Mutations in a minibinder against a Microbacteriaceae N-acetyltransferase

The target was an N-acetyltransferase from Microbacteriaceae.

Target sequence: MRPLEHMFESRATTQPARRRGGEDGRMSDATVIPNEQAHHYDLTLDGKVIGHINYRDDGDRRVILHTKVDDDQTGQGYGTKLIVAALDDIRAKGKRAVTLCPMATAYVTKHDGYRDIVDPPHVLDS

Starting binder sequence: SEDESYREAYEEMVEFFEEKARRRGDEEAEREVEELKRLLEERAWEEFRRVFARHWERFARLLNQ

Predicted starting complex, target first:
């Protein structure tokens, strides 16, 4: 069972940036905000953090350690939104990414858009 | 050590690899996951890292086929 796919059906028809009802279909309204002091990427909806990525920097590498979306927000594609935003930010900062969390690892192995910046975990062997 | 600071992430990843190996019926992957579990329990970090990286790269290749 995958939380991102089983809680709610993705919009099957064309949808605007917002969904009817507001709470279950607001993926397009949530934003990912880096929180460098906490070593997080925070997924924020209406000023509230509803998920995050925890990371650690190791030289020019950002190691993604954990991805969490609040239980009542799963099934909305928010985990993917977090991962994509984190990887985009890592690339923008000129860093490499290492994935040590299941969601990020599944994403980068299934999609090839970030292969240019993802290092395998053996690079952490210092 | 830095290996211990990654331990929770390693545990989560090994569980993930176990689930994926079982779902595929991939006996070679299952054996490697059992090795990873043993090495993690023993805190045999040098060998753990080597086997973990090998498994990660194998996993990545399987999804790209």
């Amino acid at each position: 069972m995958r939380p991102l796919e089983h809680m709610f059906e993705s919009r099957a028809t064309t949808q605007p940036a917002r969904r009817r009802g507001g709470e279950d279909g607001r993926m397009s309204d949530a934003t990912v905000i880096p929180n460098e002091q906490a070593h997080h990427y925070d997924l924020t909806l209406d000023g509230k953090v509803i998920g995050h990525i925890n990371y650690r920097d190791d030289g020019d590498r950002r190691v993604i350690l954990h991805t969490k979306v609040d239980d009542d927000q799963t099934g909305q594609g928010y985990g993917t939104k977090l991962i994509v935003a984190a990887l985009d930010d890592i690339r923008a900062k000129g860093k490499r990414a290492v994935t040590l969390c299941p969601m990020a690892t599944a994403y980068v192995t299934k999609h090839d858009g970030y292969r240019d910046i993802v290092d395998p975990p053996h690079v952490l062997d210092s | 050590s830095e290996d211990e600071s990654y331990r929770e992430a390693y545990e989560e990843m090994v569980e993930f690899f176990e689930e994926k190996a079982r779902r595929r019926g991939d006996e070679e992957a299952e054996r490697e996951v059992e090795e990873l579990k043993r090495l993690l329990e023993e805190r045999a970090w040098e060998e753990f890292r080597r086997v973990f990286a090998r498994h990660w790269e194998r996993f990545a290749r399987l999804l790209n086929q």

All structures and changes in binding were computed predictions, not laboratory measurements.

(1) The first mutant had phenylalanine in place of Met13, which in the starting binder, the initial reference, projected from helix 1 onto target Leu100, Cys101, Pro102 and Thr105. For this binder, the mutation was predicted to hinder binding. Phe13 reached the same residues, but the binder shifted and its Phe52 left target Leu100, suggesting that a rigid ring fitted less easily than flexible methionine.

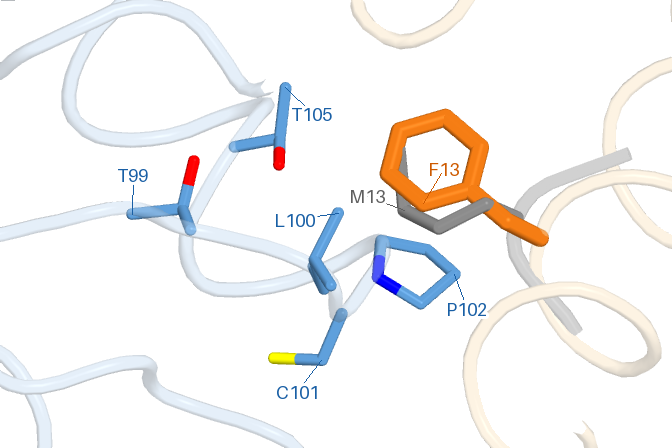
Phenylalanine (orange) in place of binder Met13 (gray), with target Leu100, Cys101, Pro102 and Thr105 (blue). The close-ups each come from a single predicted structure, whose polar contacts are dashed; the text follows the consensus of the predictions, so the two can differ.

(2) Tryptophan was next put in place of Met13, at the same patch around target Leu100 and Pro102. On this prediction, it would make binding much weaker. No reliable pose emerged, perhaps because the double ring was too bulky for the site.

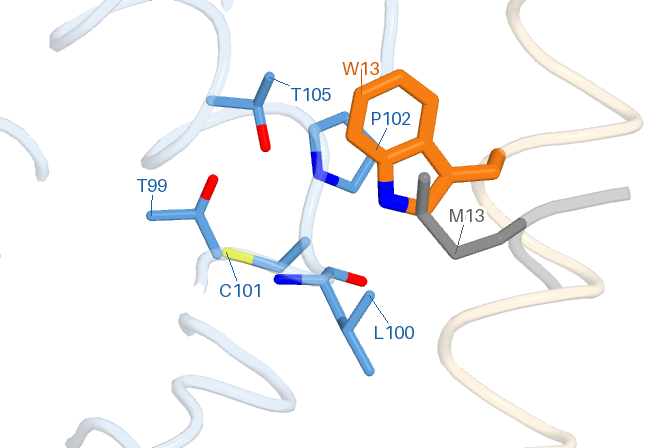
Tryptophan in place of binder Met13, with target Leu100, Cys101, Pro102 and Thr105.

(3) Phenylalanine was introduced in place of Ala9, a helix 1 residue lying against target Leu100. Should the binder carry it, affinity was expected to fall sharply. Phe9 met target Leu65 instead, and binder Glu12 lost its hydrogen bond to target His66. The helix probably needed a small residue here to sit close.

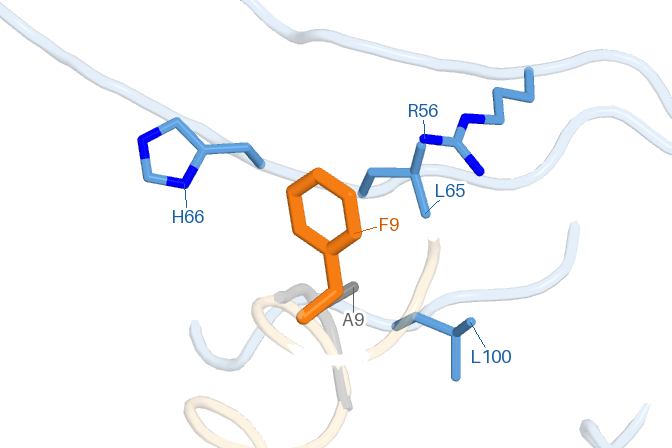
Phenylalanine in place of binder Ala9, with target Leu65, His66 and Leu100.

(4) This mutant had isoleucine in place of Met13, which spanned target Leu100, Cys101, Pro102 and Thr105. Its modelled binding fell far short of the reference. In a shifted pose, Ile13 retained only Leu100 and Thr105, and binder Tyr6 and Glu12 also lost packing. The shorter, branched side chain apparently lacked methionine's reach.

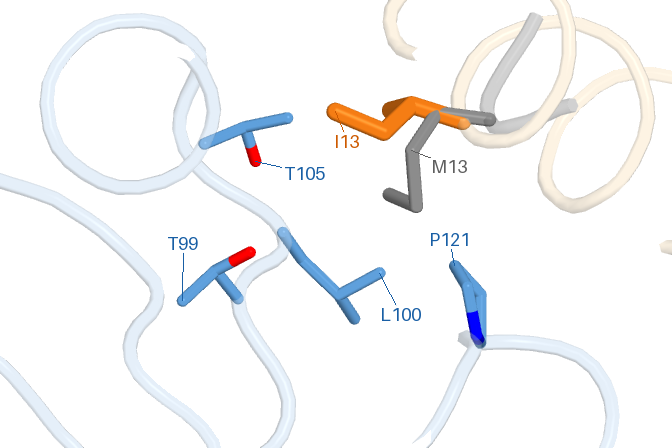
Isoleucine in place of binder Met13, with target Leu100 and Thr105 and the earlier binder overlaid on the new pose.

(5) Helix 3 received tyrosine in place of Arg49, which formed a salt bridge with target Asp125, and asparagine in place of Leu63, which rested on target Thr109. The pair was predicted to hinder binding severely. The mutant could not be placed with confidence. Losing either the charge pair or the nonpolar contact might have been responsible.

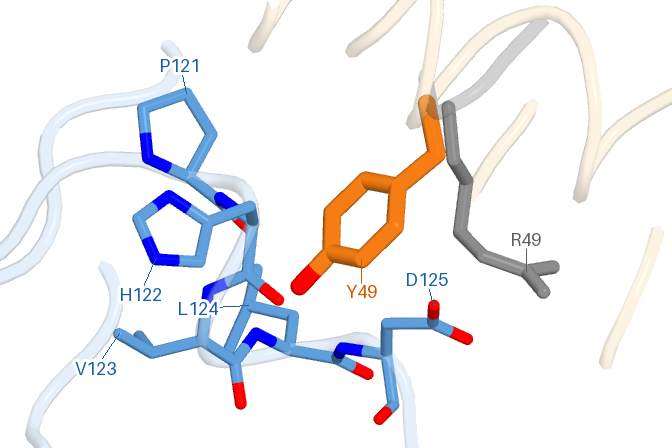
Tyrosine in place of binder Arg49, overlaid on the earlier pose, with target His122, Leu124 and Asp125.

(6) Valine was put in place of Phe52, whose ring extended from helix 3 to target Leu100 and Pro121. As computed, this would make binding much weaker. Val52 only grazed Pro121, the pose moved, and binder Met13 lost target Thr105. Valine was probably too short to bridge the two nonpolar residues.

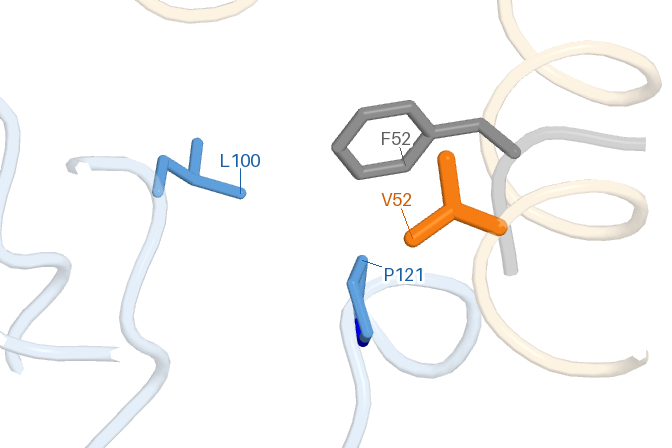
Valine in place of binder Phe52, with target Leu100 and Pro121.

(7) Aspartate in place of Phe16, a helix 1 contact for target Pro102, was combined with tryptophan in place of Leu63, the neighbor of target Thr109. With both, affinity was expected to fall. The binder adopted a different pose, with Asp16 making no consistent contact and Trp63 lying against target Val118, Pro120 and Pro121. Either removing one ring or adding the other could have caused the rearrangement.

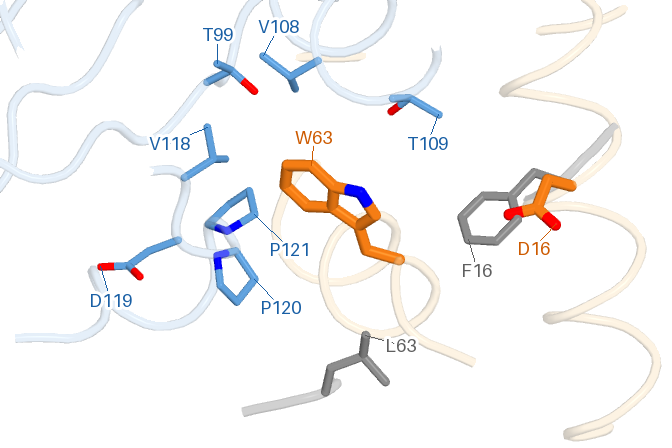
Tryptophan in place of binder Leu63 and aspartate in place of Phe16, with target Val118, Pro120 and Pro121 and the earlier binder overlaid on the new pose.

(8) Isoleucine was put in place of both Glu12, which hydrogen-bonded to target His66 and touched Pro102, and Leu63, which touched target Thr109. The mutant's predicted binding greatly underperformed the reference. The pose shifted, leaving Ile12 without a stable partner and Ile63 on target Leu100. Lost contacts at position 12 may have mattered, but the two effects were not separated.

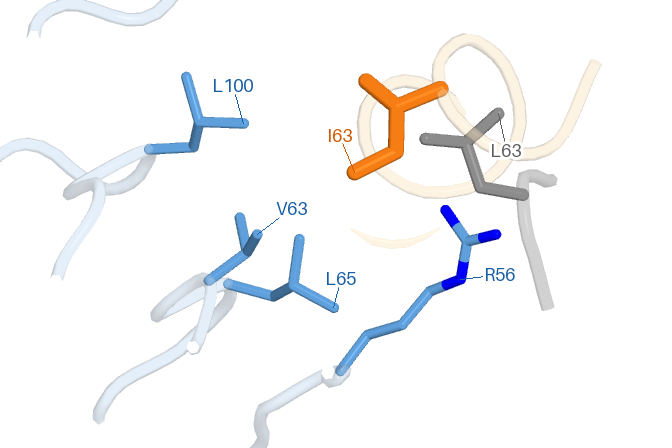
Isoleucine in place of binder Leu63, with target Leu65 and Leu100 and the earlier binder overlaid on the new pose.

(9) Aspartate in place of Glu12 shortened the acidic side chain that met target His66 and Pro102. For this binder, the mutation was modelled as roughly binding-neutral, and it was not retained. Asp12 still touched Pro102 but lost the hydrogen bond, which therefore seemed to contribute little.

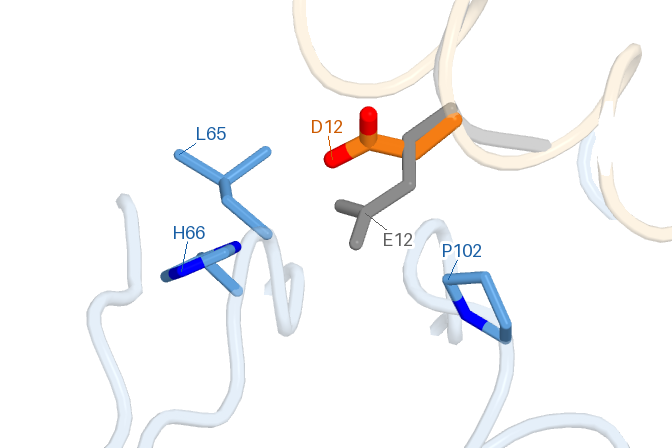
Aspartate in place of binder Glu12, with target His66 and Pro102.

(10) Threonine was introduced in place of Ala60, which sat in helix 3 against target Thr109. On this prediction, it would make binding stronger, and the mutant became the reference. Thr60 only brushed target Thr105 and Thr109, but binder Leu63 gained packing against target Thr105 and Ala106. The benefit may thus have been indirect, through the seating of the helix end.

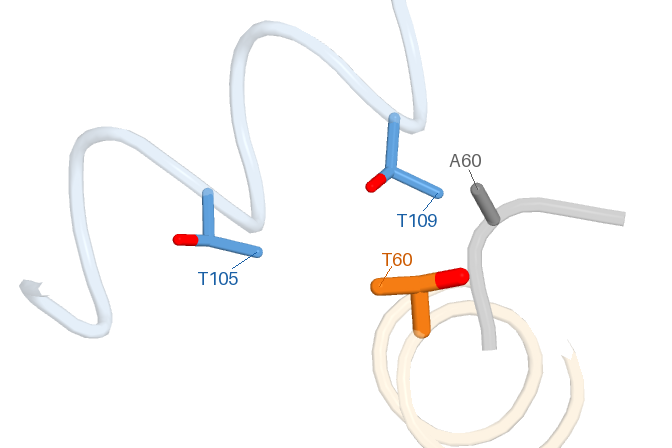
Threonine in place of binder Ala60, with target Thr105 and Thr109.

(11) Aspartate was put in place of Met13, which covered target Leu100, Cys101, Pro102 and Thr105. Should the binder carry it, affinity was predicted to drop steeply. No dependable pose was found. Burying a charge against this largely nonpolar patch was probably costly.

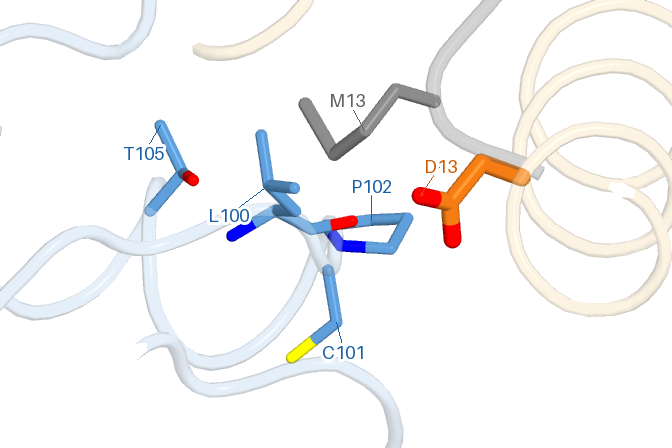
Aspartate in place of binder Met13, with target Leu100, Cys101, Pro102 and Thr105.

(12) This mutant had tyrosine in place of Glu2, which skimmed target Arg56 from helix 1, and glutamine in place of Phe52, which bridged target Leu100 and Pro121. Its computed binding was far below that of the reference. The pose shifted, Tyr2 found no lasting partner, and Gln52 scarcely reached Pro121. The resemblance to the Val52 mutant pointed to the missing ring as the likely cause.

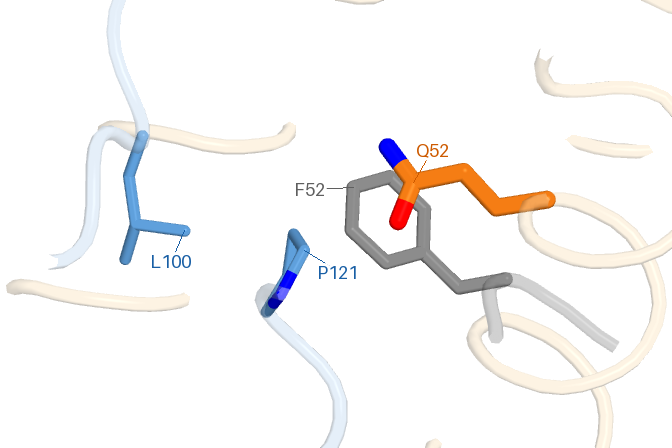
Glutamine in place of binder Phe52, with target Leu100 and Pro121.

(13) Phenylalanine in place of Tyr6 accompanied methionine in place of Phe52. Tyr6, in helix 1, had contacted target Arg56, Val63, Leu65, Leu100 and Leu124, and Phe52 had contacted target Leu100 and Pro121. Together the mutations were predicted to hinder binding greatly. Phe6 kept the tyrosine's partners, whereas Met52 made only glancing contact with Pro121. This again implicated position 52, although a role for the tyrosine hydroxyl was not excluded.

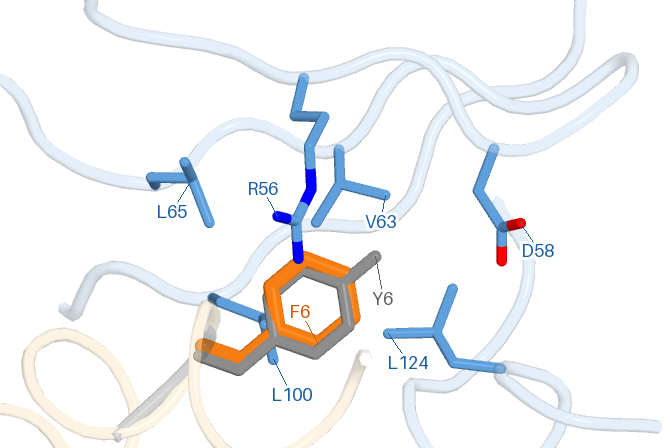
Phenylalanine in place of binder Tyr6, with target Arg56, Val63, Leu65, Leu100 and Leu124.

(14) Histidine was put in place of Ala53, a helix 3 residue touching target His122. As modelled, it would make binding stronger, and it joined Thr60 in the reference. His53 lay against target Pro121 and His122 and hydrogen-bonded to Asp125. The reach of this polar ring apparently outweighed a lost contact between binder Tyr6 and target Leu100.

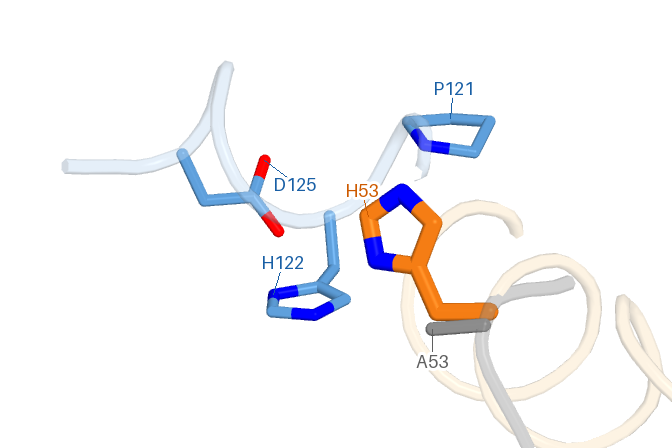
Histidine in place of binder Ala53, with target Pro121, His122 and Asp125.

(15) Arginine in place of Glu2, then without a consistent contact, was paired with isoleucine in place of Leu63, then against target Thr105 and Ala106. With both, affinity was expected to rise, and both were carried forward. Arg2 formed a salt bridge with target Asp58 and a hydrogen bond to the backbone of target Leu124. Ile63 added target Thr109, and binder Tyr6 regained target Val63 and Leu100. Reversing the charge near Asp58 plausibly helped, but neither mutation was tested alone.

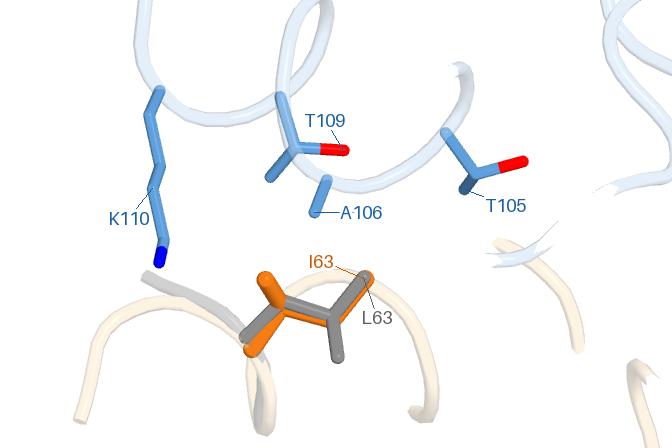
Isoleucine in place of binder Leu63, with target Thr105, Ala106 and Thr109.

(16) Alanine was put back in place of His53, which engaged target Pro121, His122 and Asp125. The mutant's predicted binding underperformed the reference. Ala53 touched only His122, and binder Ser5 and Ile63 lost contacts with target Arg56 and Thr105, respectively. This supported a continuing contribution from the histidine.

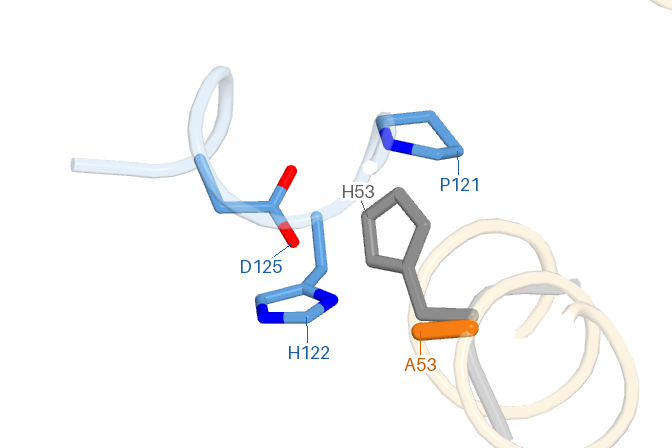
Alanine in place of binder His53, with target Pro121, His122 and Asp125.

(17) Helix 1 received tryptophan in place of Arg2, the partner of target Asp58 and Leu124, and phenylalanine in place of Ser5, which hydrogen-bonded to target Arg56. For this binder, the pair was computed to hinder binding severely. Trp2 rested on Leu124 and Phe5 on Arg56, but the salt bridge and hydrogen bonds were gone. Aromatic packing seemed a poor substitute at this charged edge, though each mutation's share was unknown.

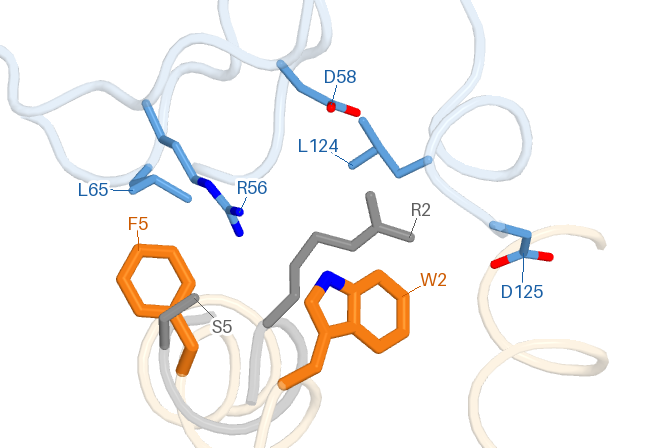
Tryptophan in place of binder Arg2 and phenylalanine in place of Ser5, with target Arg56, Asp58 and Leu124.

(18) Aspartate was put in place of Asn64, which lightly touched target Thr109 and Lys110 from the end of helix 3. On this prediction, binding would be little different, and the reference stood. Asp64 kept the same marginal contacts, probably too loose for its charge to gain much from the lysine.

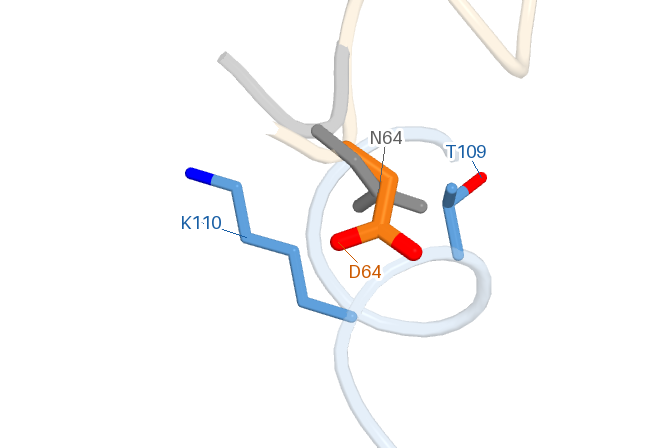
Aspartate in place of binder Asn64, with target Thr109 and Lys110.

(19) Leucine was introduced in place of Thr60, which grazed target Thr105 and Thr109. The mutant's modelled binding roughly paralleled the reference, and Thr60 stayed. Leu60 touched the same residues just as lightly, while binder Ile63 lost Thr105. The threonine hydroxyl therefore seemed inessential, and direct contacts did not explain its earlier advantage over alanine.

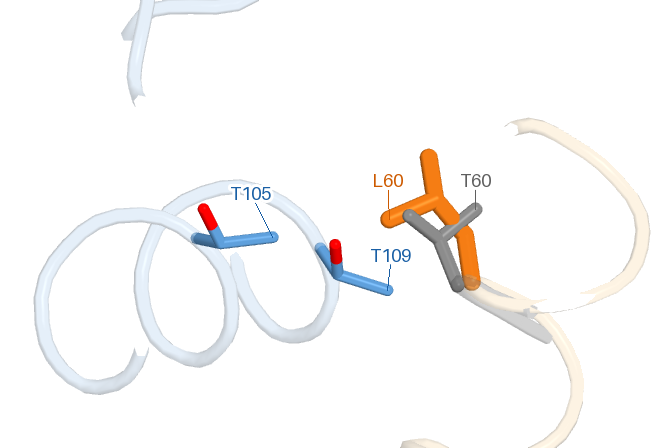
Leucine in place of binder Thr60, with target Thr105 and Thr109.

The best design was mutant 15, carrying Arg2, His53, Thr60 and Ile63. It was predicted to bind far better than the starting binder, with a confidently modelled interface.

Final binder sequence: SRDESYREAYEEMVEFFEEKARRRGDEEAEREVEELKRLLEERAWEEFRRVFHRHWERFTRLINQ

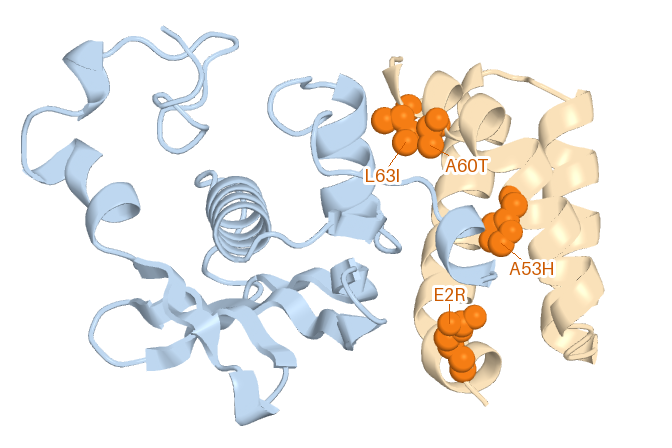
The final complex, with the target in pale blue, the binder in pale orange and side chains that differ from the start as orange spheres.

Overall, the predictions favored a nonpolar core around target Leu100, Pro102 and Pro121, supplied by binder helices 1 and 3. They preferred small alanine at binder position 9, flexible methionine at 13 and a phenylalanine ring at 52. Binder Tyr6, Tyr10 and Phe16 extended this core, although none was mutated alone. At the rim, they favored His53 facing target Pro121, His122 and Asp125. Paired mutations suggested, less firmly, keeping binder Arg2 opposite target Asp58, Ser5 opposite Arg56, Arg49 opposite Asp125, and an aliphatic residue at 63 against the target helix bearing Thr105 and Thr109. Binder position 60 accepted threonine or leucine, and positions 12 and 64 tolerated aspartate. The predictions disfavored a bulky ring at 9, aromatic, branched or acidic residues at 13, removal of the ring at 52, and aromatic residues at 2 and 5 together.